Shaping a minibinder against a bacterial DUF4286 protein

A phenylalanine projects from a strand of the target, a bacterial DUF4286 domain-containing protein, into its interface with an 85-residue minibinder. All structures and outcomes here are computed predictions, not measurements.

Target sequence: MYIYNVTVNIEKSVHDEWLAWMKETHIPDVMSTGMFVSNRILHVMVEEEAGITYSIQYEVKDMETLKLYHEMYAPKLQAEHTEKFKDKFVAFRTILRVEHNHKPE

Starting binder: SEALRKKIEDVFYKVAQKTGVLGEAEISPSVDLVQVAKTLLRMIRRFARDPKYDDLFDELFAILEAVENEADLDAALSRIDRIVQ

The two are predicted to dock like this:
Amino acid sequence: MYIYNVTVNIEKSVHDEWLAWMKETHIPDVMSTGMFVSNRILHVMVEEEAGITYSIQYEVKDMETLKLYHEMYAPKLQAEHTEKFKDKFVAFRTILRVEHNHKPE
Amino acid sequence: SEALRKKIEDVFYKVAQKTGVLGEAEISPSVDLVQVAKTLLRMIRRFARDPKYDDLFDELFAILEAVENEADLDAALSRIDRIVQ
């Protein structure tokens, strides 16, 4: 099990619009591909010189599925984000492997 | 410029690898590339949780803090590239 993590720094001027669009449109569109098991969007509680930082995490069962997502869906979905928020963000995409998931009884 | 944007993406991929992070940057067109480079380094540091890299990150931040323009940034990226191989 892996987490496809997208860290976004979004300009303050468009933050409210961006967050609403992420929750109401973009994340649902990504999830509708059927490639991801779950999602969460997290405000990263750090002091930034500029913008506001979020982590958008998509859980995926294996690397083959993530590769398929990147081949089939990612170009269009990323272009939609880029076109709407042109010059307002920087993103860093990383892959995390789940080594343990502990839940209380 | 696009060439500088791609250089940032390439160099910071190596920084991530050097510090045990598998990750890639996406920089939207027409952003402040000096600020972007600083922001990316902070993002990578948050994932590189091993304190043995603290001196490396401090050195890379010092290089970027001296940058005032895109010409300085290009030279700084070349220095960073040499440091992380």

That phenylalanine is Phe92, and the binder surrounds it with Val21, Leu40, Met43, Ile44 and Phe47. The binder's strand pairs with target Ala91, Arg93 and Ile95, while its second helix reaches an acidic target loop carrying Glu48 and Glu49. Each mutant is made from, and compared with, the working design: the best binder so far.

1. Tyrosine in place of Gly23, leucine in place of Met43 and asparagine in place of Phe47 bring a large reduction in predicted binding. Met43 and Phe47 normally cover target Phe92 and its neighbours. The mutant cannot be placed reliably on the target, so contacts cannot show which mutation is responsible.

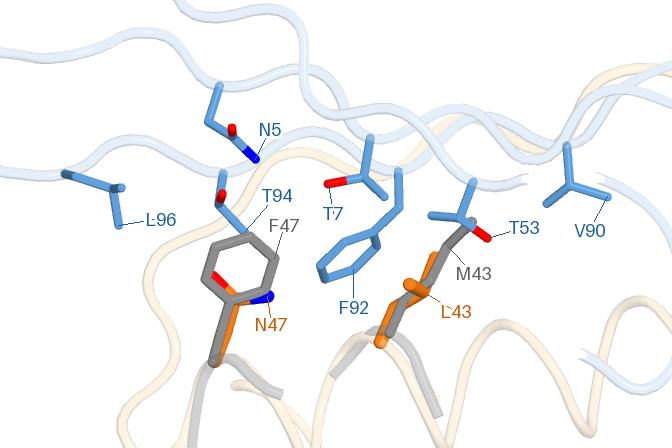
Leucine in place of Met43 and asparagine in place of Phe47 near target Thr7, Phe92 and Thr94, with old side chains gray, new ones orange and target residues blue. Each close-up shows one of several predicted models, with close polar atoms joined by dashes; the text counts only contacts that most of the models share.

2. Alanine in place of Val36 likely wins on binding by a wide margin. This second-helix position largely withdraws from target Val90, while binder Ala16 gains contact with target Phe92 and binder Ser28 hydrogen-bonds to the backbone of target Lys88. The smaller side chain may let the binder settle more comfortably. This mutant becomes the working design.

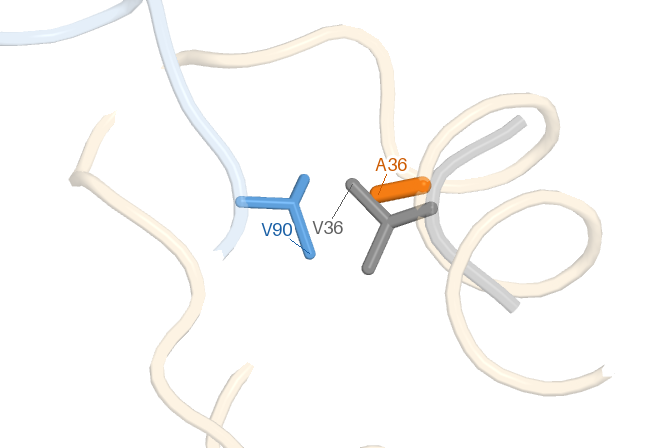
Alanine in place of Val36, beside target Val90.

3. Glutamate in place of Leu22, methionine in place of Glu26 and tyrosine in place of Leu40 send predicted affinity sharply down. Methionine keeps the backbone pairing but loses Glu26's hydrogen bond to target Thr82 and salt bridge to Arg93. Position 22 loosens from target Ile95, and Tyr40's new hydrogen bond to the backbone of target Ala91 apparently cannot compensate.

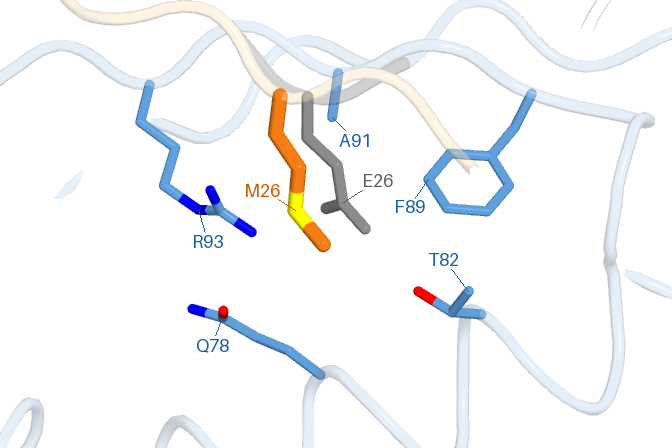
Methionine in place of Glu26, near target Thr82, Phe89 and Arg93.

4. With tyrosine in place of Thr39, the modelled interaction loses strength. Tyrosine keeps the contact with target Asn9, reaches Glu48 and hydrogen-bonds to the Ala50 backbone. However, binder Ala16 leaves target Phe92 and binder Gln35 leaves target Ala50, suggesting that the bulky ring disturbs the fit elsewhere.

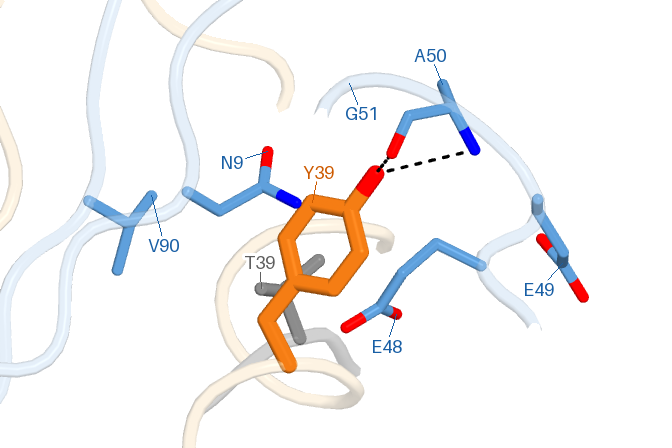
Tyrosine in place of Thr39, near target Asn9, Glu48 and Ala50.

5. The predicted effect of leucine in place of Ala16, tyrosine in place of Glu24 and glutamine in place of Met43 is much weaker binding. Tyr24 rests against target Arg93, but the polar Gln43 loses target Val8 and Asn9, and binder positions 16 and 21 leave target Phe92. Poorer hydrophobic coverage is a plausible cause.

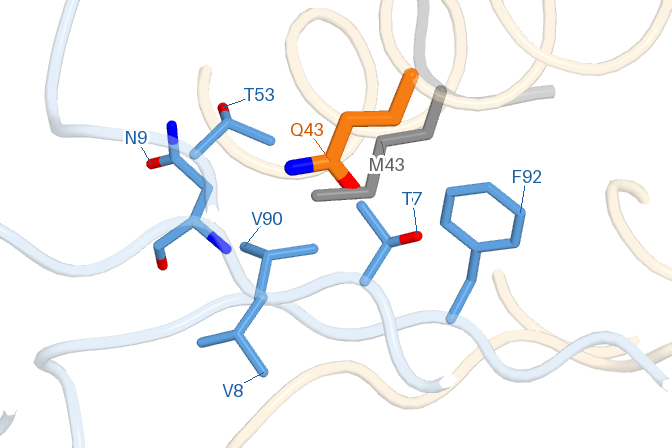
Glutamine in place of Met43, near target Thr7, Val8, Asn9 and Phe92.

6. The mutant with methionine in place of Val21, lysine in place of Glu26 and asparagine in place of Pro29 likely loses on binding. Met21 still meets target Phe92, but Asn29 loosens from target Lys86 and Asp87. Lys26 forfeits the links to target Thr82 and Arg93, whose positive charge may now repel it.

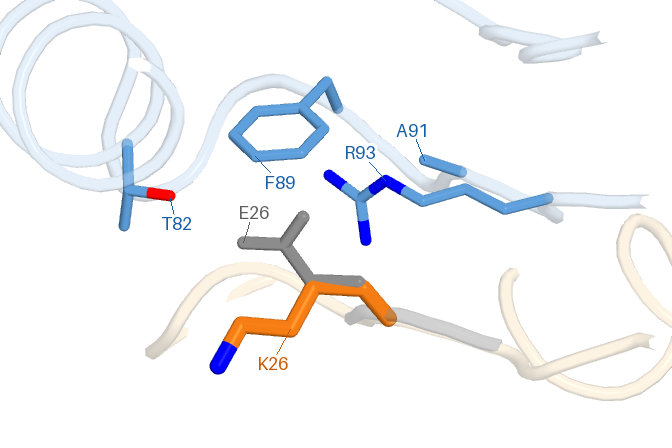
Lysine in place of Glu26, near target Thr82, Phe89 and Arg93.

7. With methionine in place of Val21, valine in place of Ala25 and serine in place of Met43, computed affinity falls steeply. The short serine retains target Phe92 but misses Thr7, Val8 and Asn9. Binder Met21 and Ala16 also retreat from Phe92, losses that seem to outweigh a new contact between binder Ile27 and target Val90.

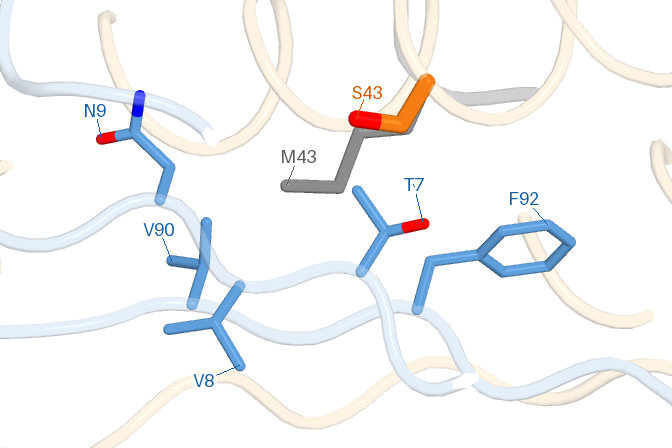
Serine in place of Met43, near target Thr7, Val8, Asn9 and Phe92.

8. Histidine in place of Ala25, asparagine in place of Gln35 and tyrosine in place of Arg42 cost the modelled interaction much of its strength. Gln35 normally touches target Ala50, and Arg42 forms a salt bridge with target Glu49 that neutral tyrosine cannot reproduce. No dependable arrangement of the complex emerges, so the cause remains uncertain.

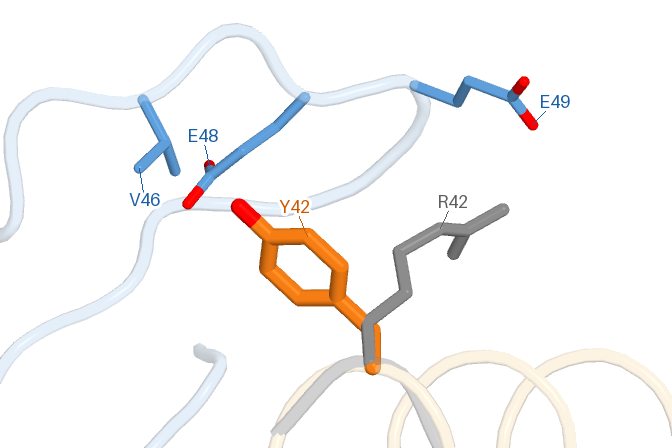
Tyrosine in place of Arg42, near target Val46, Glu48 and Glu49.

9. The predicted effect of lysine in place of Leu22 is roughly neutral. Leucine lies against target Ile95, whereas lysine only grazes it, so this side-chain contact on the binder's strand appears dispensable. The working design keeps leucine.

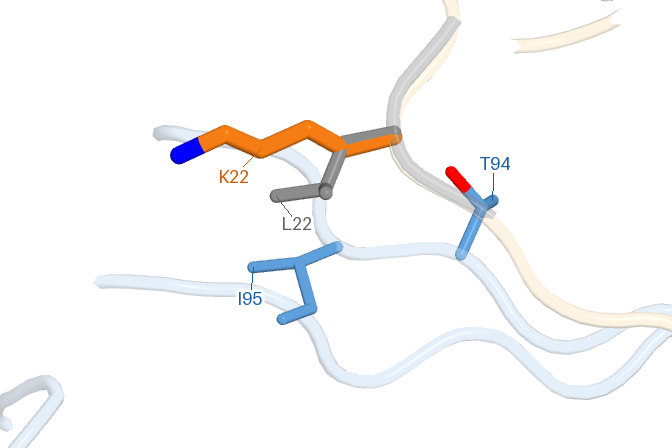
Lysine in place of Leu22, beside target Thr94 and Ile95.

10. Isoleucine in place of Gly23 likely loses heavily on binding. Glycine only brushes target Phe92. Isoleucine presses against it, but binder Ala16 and Val21 lose that ring and binder Met43 loses target Val8. A large side chain at this strand position may wedge the surfaces apart.

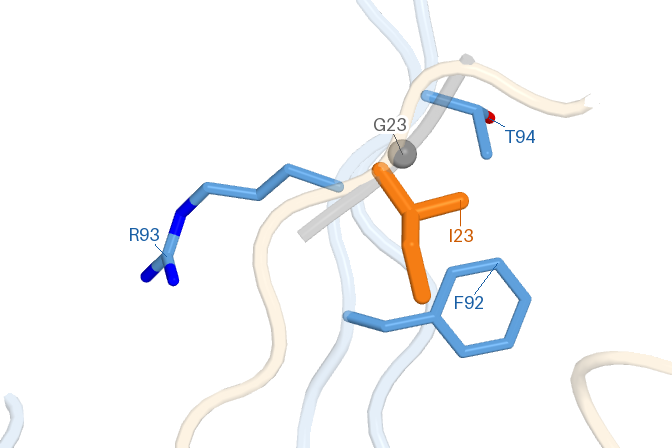
Isoleucine in place of Gly23, beside target Phe92, Arg93 and Thr94.

11. Tryptophan in place of Gly23 drives predicted affinity far down. The mutant's position on the target is too uncertain for its contacts to be read. Still, the result agrees with tyrosine and isoleucine here, suggesting little room beside target Phe92.

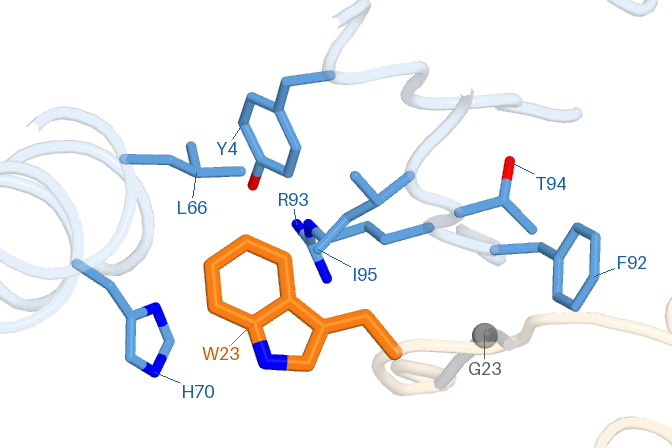
Tryptophan in place of Gly23, with target residues including Tyr4, Phe92, Arg93 and Ile95.

12. With glutamate in place of Leu22, tyrosine in place of Gln35 and histidine in place of Phe47, the modelled interaction weakens. Tyr35 hydrogen-bonds to target Asn9 and the Ala50 backbone, and His47 to target Thr7. Yet position 47 loses target Asn5 and Leu96, Glu22 holds target Ile95 only through the backbone, and Ala16 leaves target Phe92. The added hydrogen bonds may not repay the lost packing.

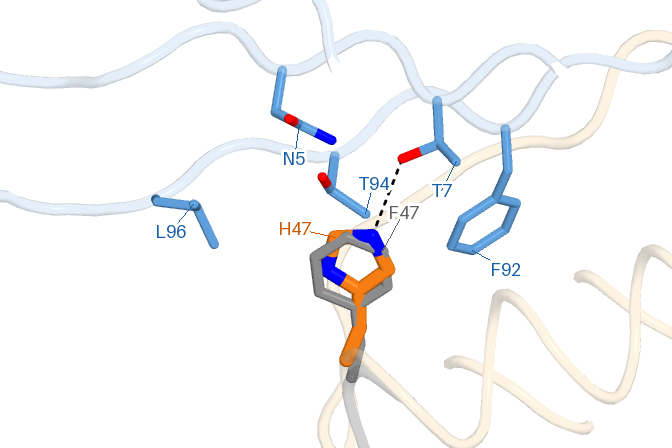
Histidine in place of Phe47, near target Thr7, Phe92, Thr94 and Leu96.

13. Tryptophan in place of Ala16, phenylalanine in place of Ser28 and lysine in place of Arg46 greatly reduce predicted binding. There is no trustworthy model of the complex to explain why. Phenylalanine does lack the hydroxyl that Ser28 offers the target backbone from Asp87 to Phe89, and Trp16 might crowd target Phe92. Lysine preserves the charge that pairs Arg46 with target Glu48.

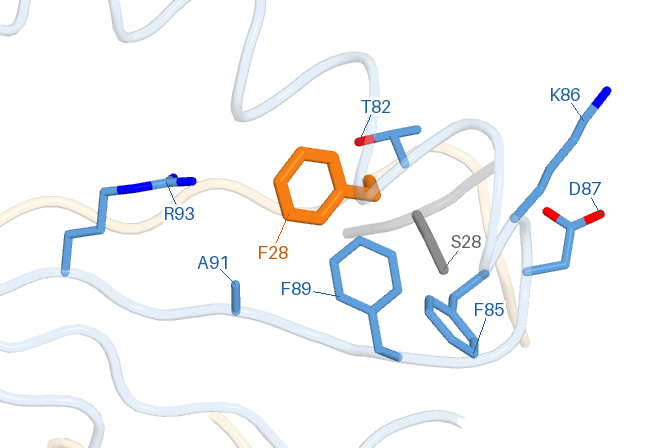
Phenylalanine in place of Ser28, near target Lys86, Asp87 and Phe89.

14. Leucine in place of Ala25, phenylalanine in place of Ile27 and glutamate in place of Ser28 likely lose on binding by a wide margin. The mutations enlarge strand residues that only skim the target and again remove Ser28's hydroxyl. Either change could matter, but the mutant's placement is too doubtful to tell.

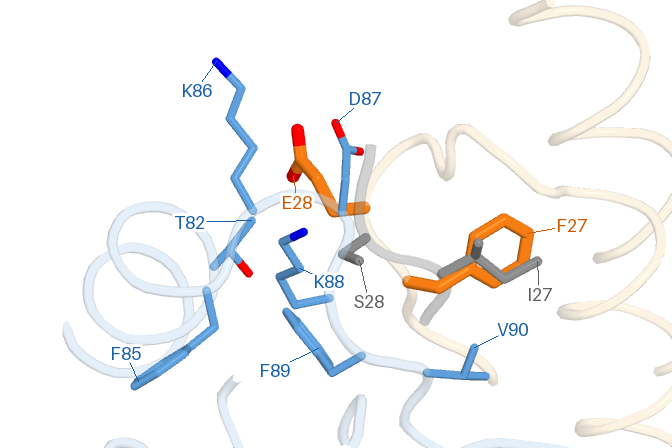
Glutamate in place of Ser28 and phenylalanine in place of Ile27, near target Asp87, Phe89 and Val90.

15. Arginine in place of Glu24 leaves computed affinity about level. Both residues pair with target Arg93 backbone to backbone, which probably explains why reversing the side chain's charge matters so little. The working design keeps glutamate.

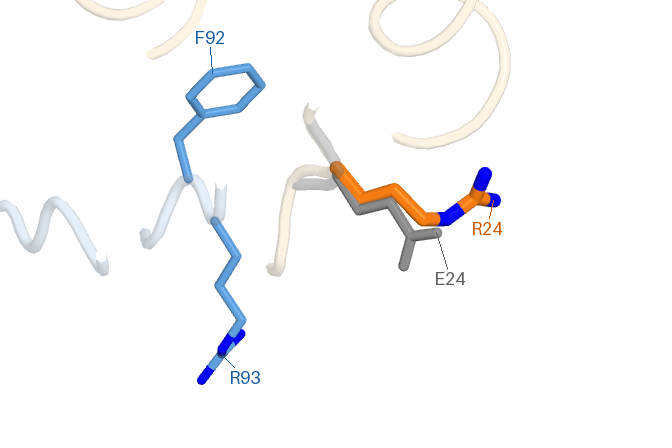
Arginine in place of Glu24, beside target Phe92 and Arg93.

16. With valine in place of Ile27, glycine in place of Ser30 and valine in place of Ile44, the modelled interaction gains greatly in strength. Val44 still meets target Phe92, and positions 27 and 30 remain at the fringe of the interface. Binder Ser28 even loses its hydrogen bond to target Lys88, so the contacts do not explain the gain. All three smaller residues join Ala36 in the working design.

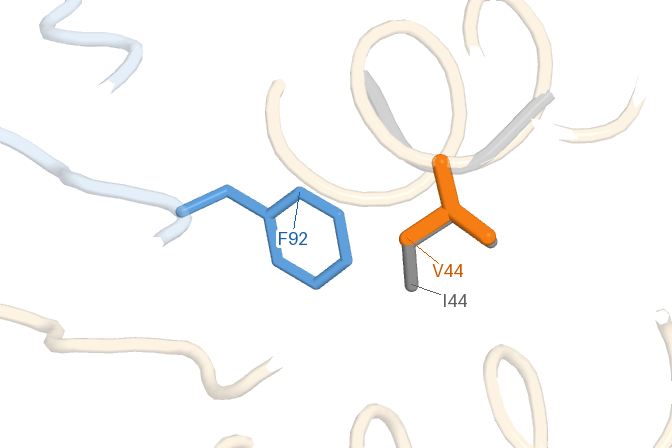
Valine in place of Ile44, beside target Phe92.

17. The effect of glycine in place of Leu22, tryptophan in place of Met43 and aspartate in place of Phe47 is a reduction in predicted binding. Trp43 spreads onto target Thr53, Val90 and Ala91 and hydrogen-bonds to Glu48. However, Asp47 scarcely reaches the target, and binder Gln35 and Thr39 lose target Ala50 and Asn9, respectively. Position 22 stays peripheral, though glycine may destabilize the strand.

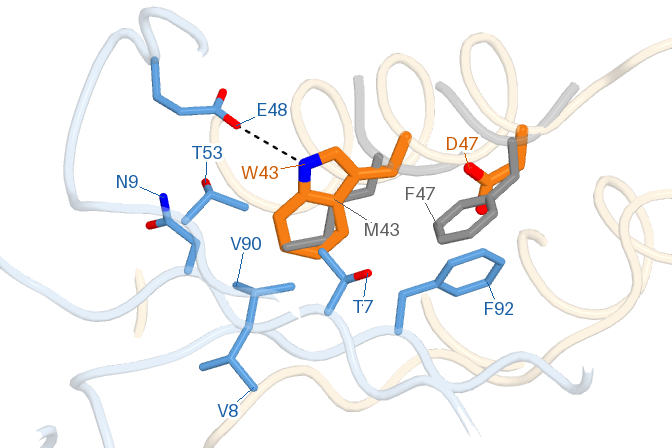
Tryptophan in place of Met43 and aspartate in place of Phe47, near target Thr7, Glu48, Val90 and Phe92.

18. The mutant with isoleucine in place of Phe12, arginine in place of Lys38 and glutamate in place of Phe47 likely wins on binding. From the first helix, Ile12 makes a new contact with target Phe92. Arg38 forms a salt bridge with target Glu49, which lysine only approached, and binder Gln35 adds a hydrogen bond there. Glu47 gives up target Leu96 but retains Phe92 and Thr94. The three mutations enter the working design together, their separate contributions unknown.

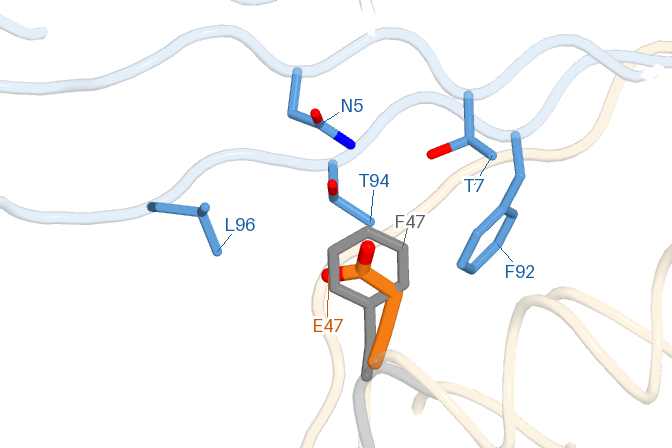
Glutamate in place of Phe47, near target Phe92, Thr94 and Leu96.

The best design overall is mutant 18, predicted to bind far better than the start, with a confidently modelled interface. It differs from the start by Ile12, Val27, Gly30, Ala36, Arg38, Val44 and Glu47.

Final binder: SEALRKKIEDVIYKVAQKTGVLGEAEVSPGVDLVQAARTLLRMVRREARDPKYDDLFDELFAILEAVENEADLDAALSRIDRIVQ

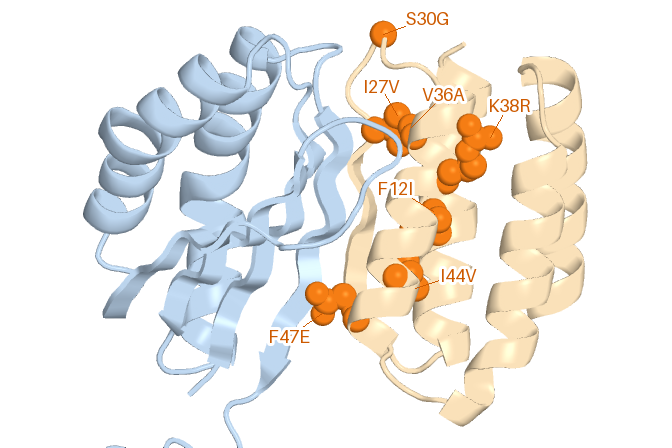
The whole final complex, with the target pale blue, the binder pale orange and side chains that differ from the start as orange spheres.

For this target, the predictions favor enclosing Phe92 with modest hydrophobic side chains: binder Ile12, Ala16, Val21, Met43 and Val44. Met43 also spans target Thr7 to Asn9, and every mutant replacing it fares worse, although each carries other mutations too. Position 47 need not be aromatic. The clearest single-mutation evidence favors small residues, with glycine at binder position 23 and alanine at 36.

Along the binder's strand and the following loop, the predictions favor intact backbone pairing, glutamate at 26 for target Thr82 and Arg93, and serine at 28 for the target backbone at Asp87 and Phe89. These two preferences rest on contacts and combined mutations. Binder positions 22 and 24 tolerate a change of charge, while arginines at 38, 42 and 46 complement target Glu48 and Glu49. The predictions argue against bulk at binder position 23, tyrosine at 39, and new contacts made at the expense of the close fit around target Phe92.